The starting design was a 63-residue minibinder of three helices and a short strand, set against a bacterial methylated-DNA--[protein]-cysteine S-methyltransferase, a DNA repair protein. All structures and binding effects described here were predicted by computation, not measured in a laboratory.

Target sequence: MLKVSSQLNQYFEGVRQTFDLKVDLNMSTFFINTLEEVKKIPYGSTMSYKDIANNIKSPKGYRAVANANARNPIPIIIPCHRVIKSNGELGGYGGGSILKNKLIEFEKDT

Starting binder sequence: QSPSKAVEWYALILKERAGLPEGSNEEKVEEKAEEILENLDSNEGYIKAEDVELFYEKVKELQ

Modelled complex:
């Protein structure tokens, strides 16, 4: 198993699309369910907040999904940048949409 | 100094999470990003969310 820093560098070099890491999310069940579903979104793809809410069997909970996604403690490794609005707009992202857009575009180009 | 891509991106994430102004504390934020990555590396691929949150709080104190 490569170190966390090495796997992240490989990701930014465009030669790693998945992470071989274990994340202990000592958080509420809802947050864990949300972020585990976010982890499943493939490199270069996106899903909507509503899609995530449906997948975790909480279809009315898309605002709570957005909150959980924005509070993701370990960005990139848990790819919260891959969750967007149903209409294709970026939506909220903890700290700003500029980094979120850069990551989405980076993944599309590699 | 020429930080790795991982350090550069995590420094940007730290600044956004802490709400720090553009251009403030650049070297100190990069030092914190290096500290996060070194801590994560010492845990042999096991990441505790609470340990990362502690580093976010330390960056907020750089005002």
């Amino acid at each position: 198993m490569l170190k966390v820093s090495s796997q992240l560098n490989q990701y930014f070099e465009g030669v790693r699309q998945t992470f071989d890491l274990k994340v202990d999310l000592n958080m509420s069940t809802f947050f864990i369910n949300t972020l585990e579903e976010v982890k499943k979104i493939p490199y270069g793809s996106t899903m909507s907040y509503k899609d995530i809410a449906n997948n975790i069997k909480s279809p009315k909970g898309y605002r709570a999904v957005a909150n959980a996604n924005a509070r993701n403690p370990i960005p990139i490794i848990i790819p919260c940048h891959r969750v967007i609005k149903s209409n294709g707009e970026l939506g909220g992202y903890g700290g700003g949409s500029i980094l979120k857009n850069k990551l989405i575009e980076f993944e599309k180009d590699t | 100094q020429s930080p790795s891509k991982a350090v550069e991106w995590y420094a940007l994430i730290l600044k956004e999470r802490a709400g720090l102004p553009e251009g403030s504390n650049e070297e100190k934020v990069e030092e914190k990003a290096e500290e996060i990555l070194e801590n994560l590396d010492s845990n042999e691929g096991y990441i505790k969310a609470e340990d990362v949150e502690l580093f976010y709080e330390k960056v907020k104190e750089l005002q």

The binder's first helix laid Trp9 against target Phe12, Leu99, Lys102 and Leu103, while its Tyr10 and Ile13 met the target loop around Pro75. From the second helix, Asp41 hydrogen-bonded to target Val4 and Ser5. The binder's backbone from Gly45 to Ala49 paired with the target strand at Lys22 and Asp24, and its third helix rested on target Pro73.

## Design 1: positions 47 and 49

Variant Ile47→His + Ala49→Met was predicted to bind about as well as the starting design. In the binder's strand, Ile47 had touched target Val4, Leu21, Val23 and Ile74, and histidine kept only Leu21 of these. Met49, in the third helix, traded target Pro73 for Asn26 and Met27. The backbone pairing survived, which may explain the tolerance. Neither mutation was kept.

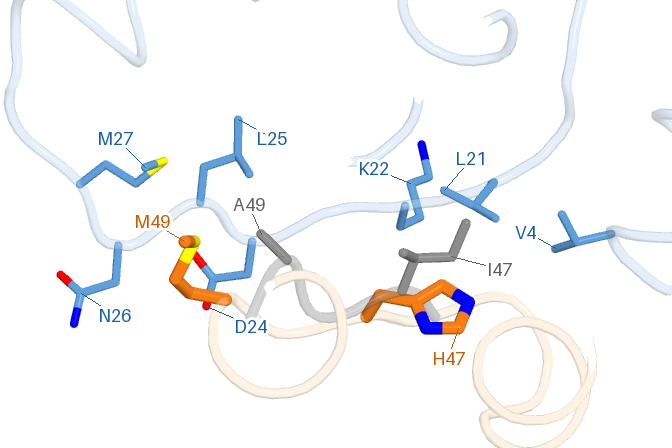
Ile47→His + Ala49→Met, with old side chains in gray, new ones in orange, and target residues including Val4, Leu21, Asp24 and Met27 in blue. Here and below, any dashes link polar atoms that lie close in one sampled model; the text follows the consensus of the predictions, so the two can differ.

## Design 2: positions 16, 40 and 53

Predicted affinity for Glu16→Gln + Leu40→Phe + Glu53→Asp showed no real departure from the start. Each helix carried one mutation. Gln16 still lay against target Gly95 and Phe40 against target Val4 and Ile74, while the shorter Asp53 only grazed target Pro73. The starting design stayed in place.

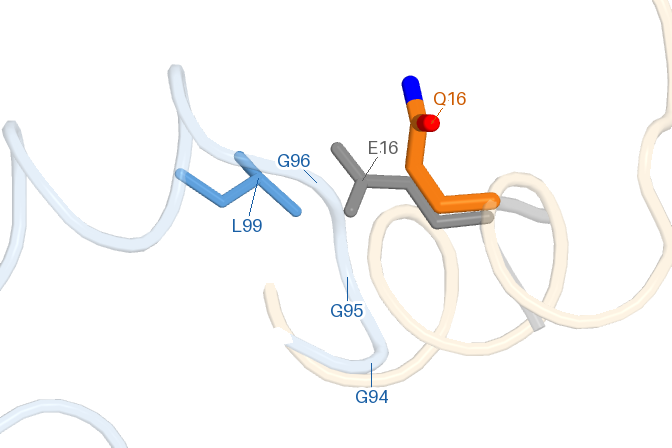
Glu16→Gln beside target Gly94, Gly95, Gly96 and Leu99.

## Design 3: position 5

Upon Lys5→Leu, the complex was predicted to form more readily. In the first helix, lysine had rested on target Phe12. Leucine kept that contact, reached target Glu13 and made a backbone hydrogen bond to target Asn9. A nonpolar side chain plausibly suited the aromatic ring better, although contacts also shifted elsewhere, with binder Trp9 losing target Leu99 and Lys102. This became the best design so far.

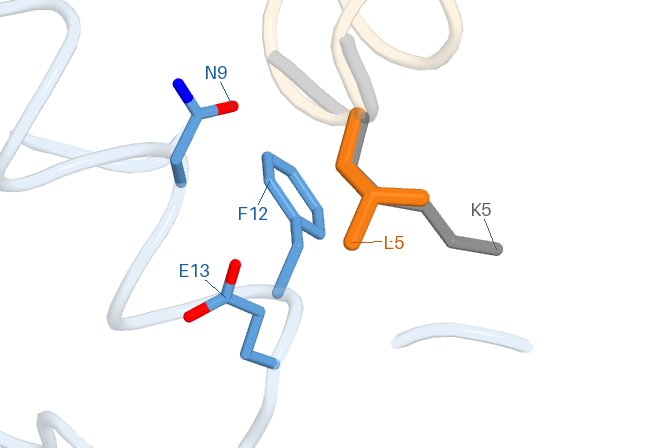
Lys5→Leu with target Asn9, Phe12 and Glu13.

## Design 4: position 42

Variant Ser42→Ala behaved in the prediction as a weaker binder than the best design so far and was dropped. Neither residue at this second-helix position held a lasting contact with the target. Elsewhere, binder Leu5 lost target Glu13 while binder Trp9 regained target Leu99, among other exchanges that offered no clear explanation.

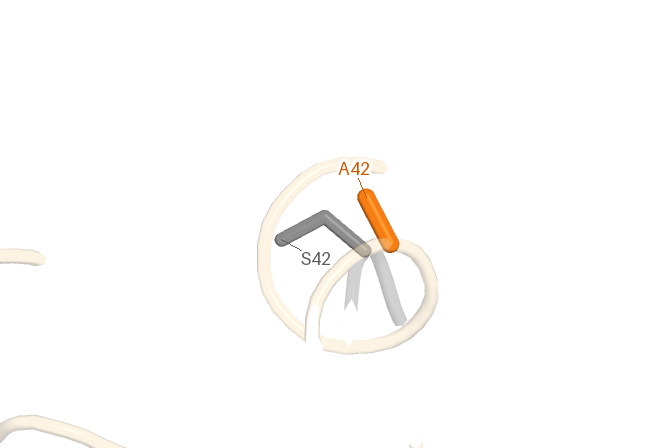
Ser42→Ala, with no target residue near enough to draw.

## Design 5: positions 49, 52 and 55

For Ala49→Ser + Val52→Ala + Phe55→Tyr, computed affinity declined from the best design so far. All three lay in the third helix. Ser49 hydrogen-bonded to the backbone of target Asn26, but Ala52 lost valine's contact with target Leu25, and Tyr55 lacked phenylalanine's contact with target Pro75. Reduced nonpolar packing may have been the cost, though no single mutation could be blamed. The set was discarded.

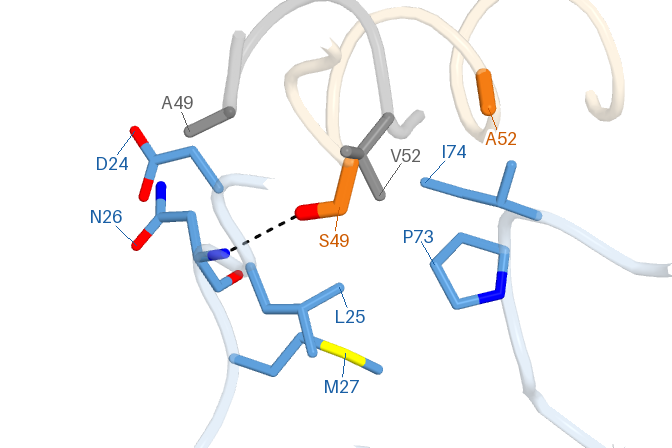
Ala49→Ser + Val52→Ala near target Asp24, Leu25, Asn26 and Pro73, with the old binder laid onto the new pose.

## Design 6: positions 36, 39 and 55

With Ile36→Met + Asn39→Val + Phe55→Tyr, the modelled complex formed more readily. The two second-helix positions made no steady contact with the target before or after, and Tyr55 again gave up target Pro75. In the first helix, Trp9 regained target Leu99, and Glu16 moved from that leucine to target Gly95 and Gly96. The benefit may have been indirect, through how the helices settled together, but the contacts did not establish a cause. All three mutations were carried forward with Leu5.

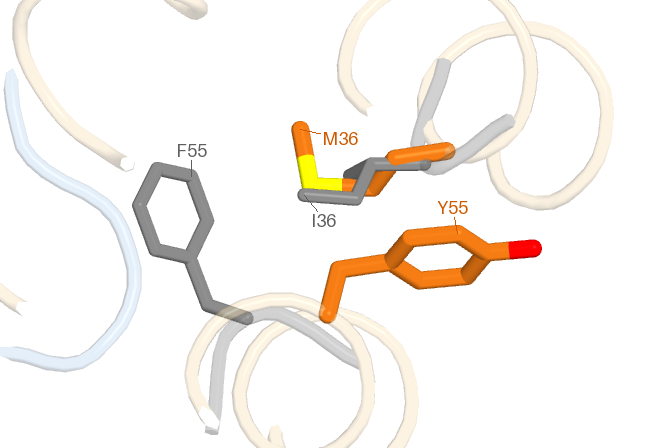
Phe55→Tyr + Ile36→Met, with the old binder laid onto the new pose and no target residue close enough to show.

## Design 7: positions 6, 10 and 12

Variant Ala6→Met + Tyr10→Phe + Leu12→Ser was predicted to be a poorer binder than the best design so far. Along the first helix, Met6 touched more of the target, but the backbone hydrogen bonds from binder positions 5 and 6 to target Asn9 disappeared. Phe10 had no hydroxyl to offer the backbone of target Pro75, and Ser12 lost a light touch on target Leu99. Any of these losses could have outweighed the added packing, and the mutations were not kept.

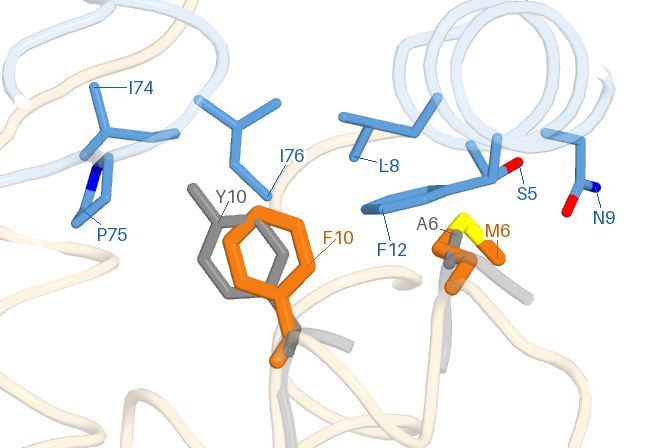
Ala6→Met + Tyr10→Phe among target Leu8, Asn9, Phe12, Pro75 and Ile76.

## Design 8: positions 2 and 17

Predicted affinity for Ser2→Pro + Arg17→Val improved on the best design so far. Position 2, in the N-terminal loop, had no persistent target contact either way. In the first helix, Arg17 had hydrogen-bonded to the backbone of target Asn72, whereas valine merely brushed target Gly94 and Gly95. Binder Leu5 regained target Glu13. Proline may have stiffened the approach to the helix, but the two effects were not separated here. Both mutations were carried forward.

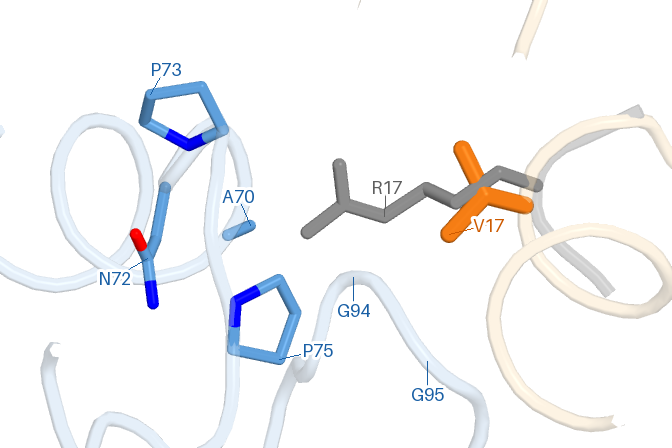
Arg17→Val near target Asn72, Pro75, Gly94 and Gly95.

## Design 9: position 49

Upon Ala49→Ser, the complex was expected to form about as readily as with the best design so far. Serine kept alanine's contacts with target Asp24, Leu25 and Pro73 and added hydrogen bonds to the target backbone at Asp24 and Asn26. A hydroxyl must give up water to make such bonds, which may have cancelled the gain. Alanine stayed.

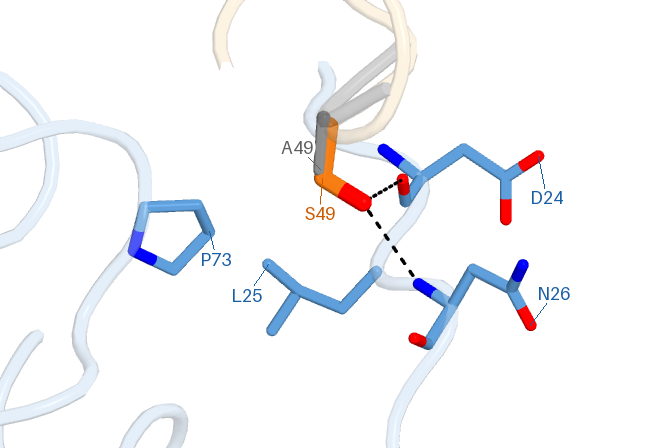
Ala49→Ser with target Asp24, Leu25, Asn26 and Pro73.

## Design 10: positions 49 and 52

Variant Ala49→Ser + Val52→Ala was modelled as roughly equivalent in binding to the best design so far and was not adopted. Ser49 again bonded to the target backbone, while binder position 52 switched from target Ile74 to Pro73. This pair had been part of the decline in design 5, so its effect seemed to depend on the surrounding sequence.

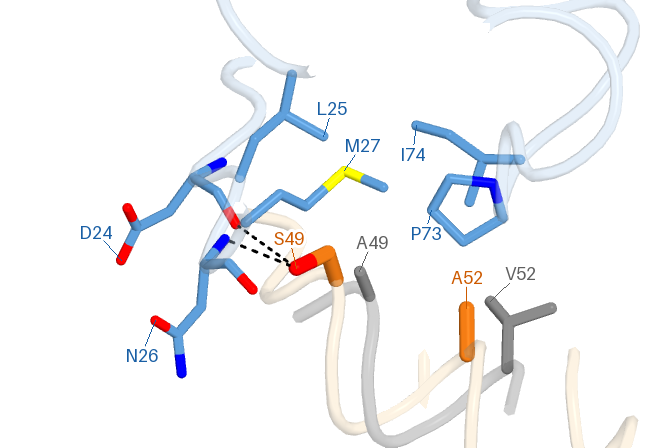
Ala49→Ser + Val52→Ala beside target Asp24, Leu25, Asn26, Pro73 and Ile74.

## Design 11: position 42 revisited

For Ser42→Ala, computed affinity this time stayed about level with the best design so far. Once more, neither side chain engaged the target. The penalty in design 4 apparently reflected that earlier background more than a fixed need for the hydroxyl. Serine was retained.

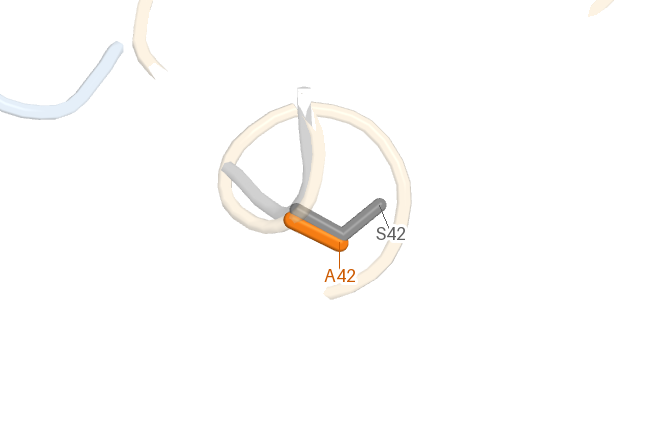
Ser42→Ala, with no target residue within drawing distance.

## Design 12: positions 25 and 38

After Asn25→Asp + Glu38→Asn, the predicted complex formed about as readily as before. The pair added a negative charge to a binder loop and removed one from the second helix. Neither site was in steady contact with the target, which probably explained the indifference. The best design so far was unchanged.

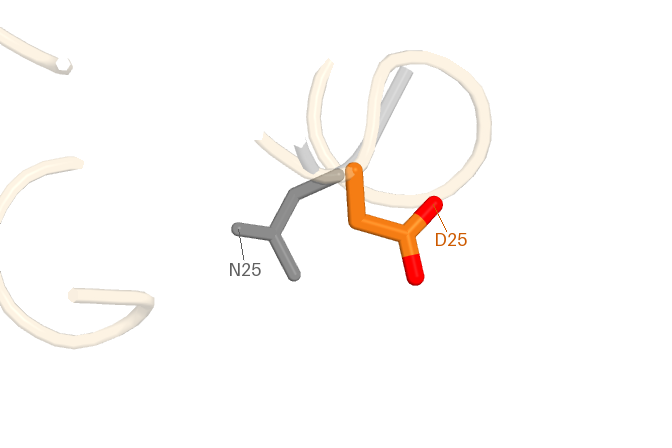
Asn25→Asp, with no target residue close enough to appear.

## Design 13: positions 30, 49 and 52

Variant Glu30→Leu + Ala49→Ser + Val52→Ala was predicted to bind much like the best design so far. Position 30, in the second helix, stayed out of the interface, and Ser49 and Ala52 sat much as in design 10. Binder Leu5, Ile47 and Glu53 lost target Glu13, Leu21 and Pro73, respectively, without an evident net cost. None of the mutations was kept.

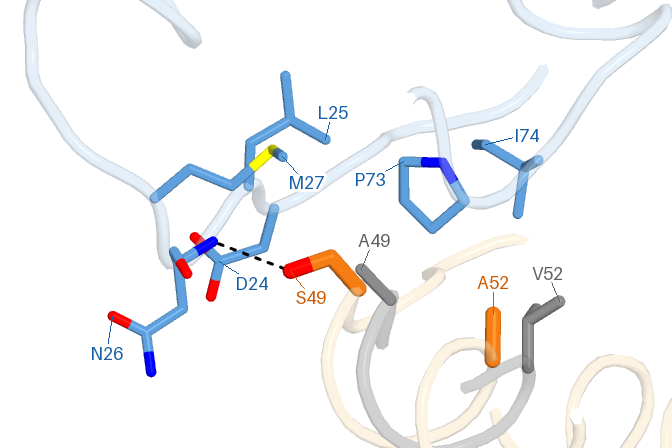
Ala49→Ser + Val52→Ala with target Asp24, Leu25, Asn26, Pro73 and Ile74.

## Design 14: position 48

Modelled affinity for Lys48→Arg hardly departed from the best design so far. Both side chains only skimmed target Asp24 from the binder's strand, so exchanging one positive group for another added no contact. Lysine remained.

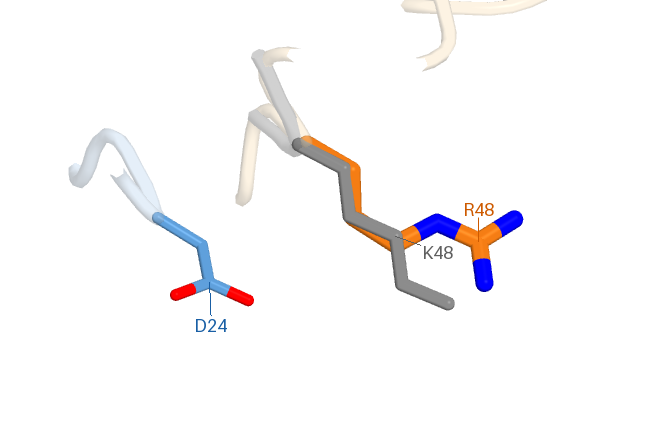
Lys48→Arg beside target Asp24.

## Design 15: positions 4, 41 and 48

Upon Ser4→Leu + Asp41→Gln + Lys48→Arg, the complex was predicted to form far less readily. Asp41 had hydrogen-bonded to the backbone of target Val4 and Ser5, at the start of a helix, where exposed amide groups welcome a short, negatively charged side chain. Glutamine kept a bond to the side chain of target Ser5 but lost the backbone bonds.

Just ahead of the binder's first helix, Leu4 grazed target Phe12, and its neighbour Leu5 lost target Asn9, Phe12 and Glu13. Arg48 had been neutral alone, so the damage probably came from position 4, position 41 or both. The set was discarded.

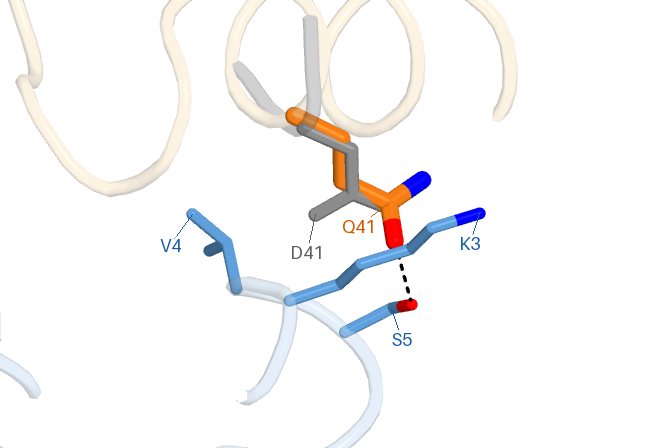
Asp41→Gln with target Lys3, Val4 and Ser5.

## Design 16: position 46

Variant Tyr46→Phe behaved in the prediction as a binder on a par with the best design so far. This strand residue still lay against target Asp24 but lost its hydrogen bond there and its contact with target Lys22. The hydroxyl therefore appeared dispensable, though tyrosine was retained.

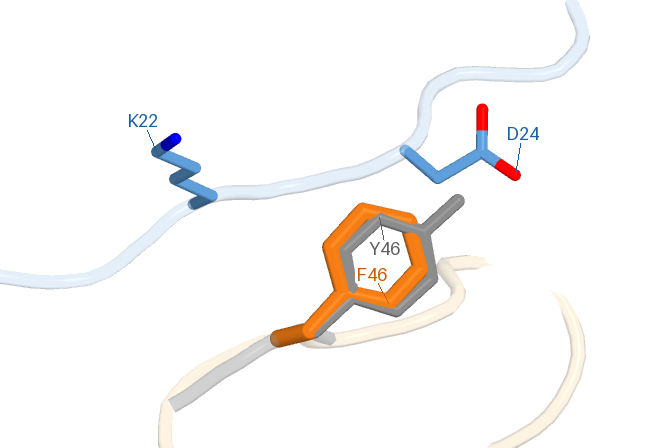
Tyr46→Phe beside target Lys22 and Asp24.

## Design 17: position 37

Predicted affinity for Leu37→Tyr was about that of the best design so far. From the second helix, leucine had only just reached target Val4, Ser5 and Leu8. Tyrosine settled against the latter two, but binder Asp41 lost its packing against target Ser5, so one contact may simply have replaced another. Leucine stayed.

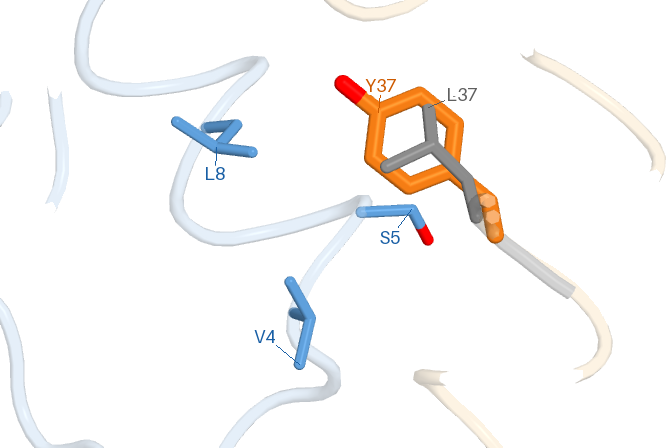
Leu37→Tyr with target Val4, Ser5 and Leu8.

## Design 18: positions 5 and 16

With Leu5→Phe + Glu16→Tyr, the computed complex formed less readily than with the best design so far. Phe5 kept all of leucine's partners. Further along the first helix, Tyr16 gained target Tyr93 and a hydrogen bond to the backbone of target Gly96, but lost target Leu99. The larger rings may have fitted less comfortably, although the contacts did not clearly account for the decline. Both were dropped.

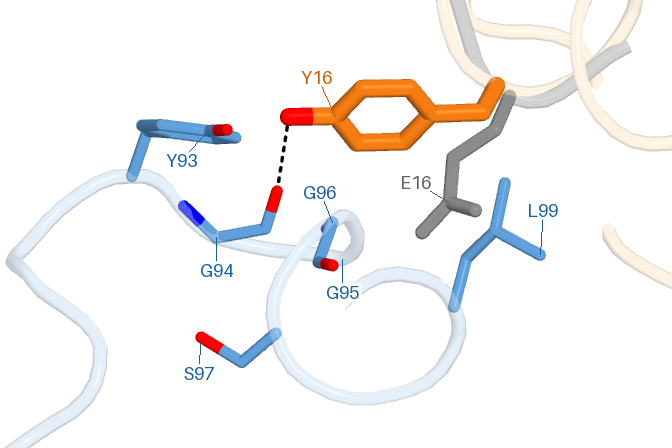
Glu16→Tyr near target Tyr93, Gly95, Gly96 and Leu99.

## Design 19: positions 17 and 42

Variant Val17→Arg + Ser42→Ala was predicted to bind about as well as the best design so far and was not adopted. Arginine recovered its hydrogen bond to the backbone of target Asn72, and Ala42 stayed clear of the interface. Since Ala42 alone had been neutral in this background, valine and arginine seemed nearly interchangeable. That pointed to Pro2 as the likelier source of the gain in design 8, though it was never tested alone.

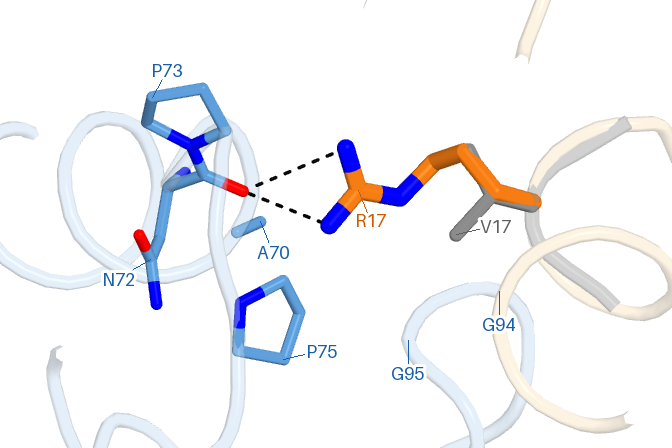
Val17→Arg near target Asn72, Pro75, Gly94 and Gly95.

## The best design overall

Design 8 was the overall best, with predicted binding far better than at the start and a confidently modelled interface. It carried Ser2→Pro + Lys5→Leu + Arg17→Val + Ile36→Met + Asn39→Val + Phe55→Tyr.

Final binder sequence: QPPSLAVEWYALILKEVAGLPEGSNEEKVEEKAEEMLEVLDSNEGYIKAEDVELYYEKVKELQ

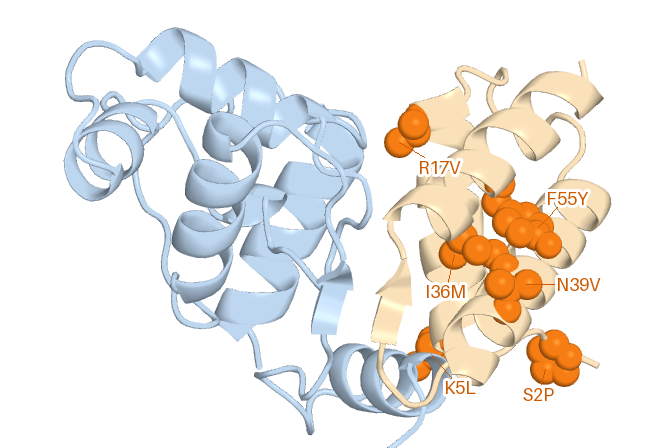
The whole final complex, with the target in pale blue, the binder in pale orange and side chains that differ from the start as orange spheres.

## What this target wanted

The predictions favored a first helix presenting nonpolar side chains: Leu5 on target Phe12, Trp9 among target Phe12, Leu99 and Leu103, and Ile13 on target Pro75 and Ile76. Leu5 was the only improvement isolated as a single mutation. The other retained mutations had little or no target contact, suggesting that residues outside the interface also mattered.

The favored designs also bonded to the target's backbone, using the Asp41 carboxylate at target Val4 and Ser5, the Tyr10 and Tyr56 hydroxyls at target Pro75 and Pro73, and strand pairing at target Lys22 and Asp24. Side chains along binder positions 46 to 49 tolerated the changes made in most designs, and extra contacts from Ser49 or Tyr37 brought no predicted gain.

The predictions argued most strongly against replacing binder Asp41 with glutamine while placing leucine at position 4. They also disfavored aromatic rings at 5 and 16 together, and a bulky residue at 6 combined with loss of the Tyr10 hydroxyl and of Leu12. Each of these warnings applied to a combination, so none singled out one residue.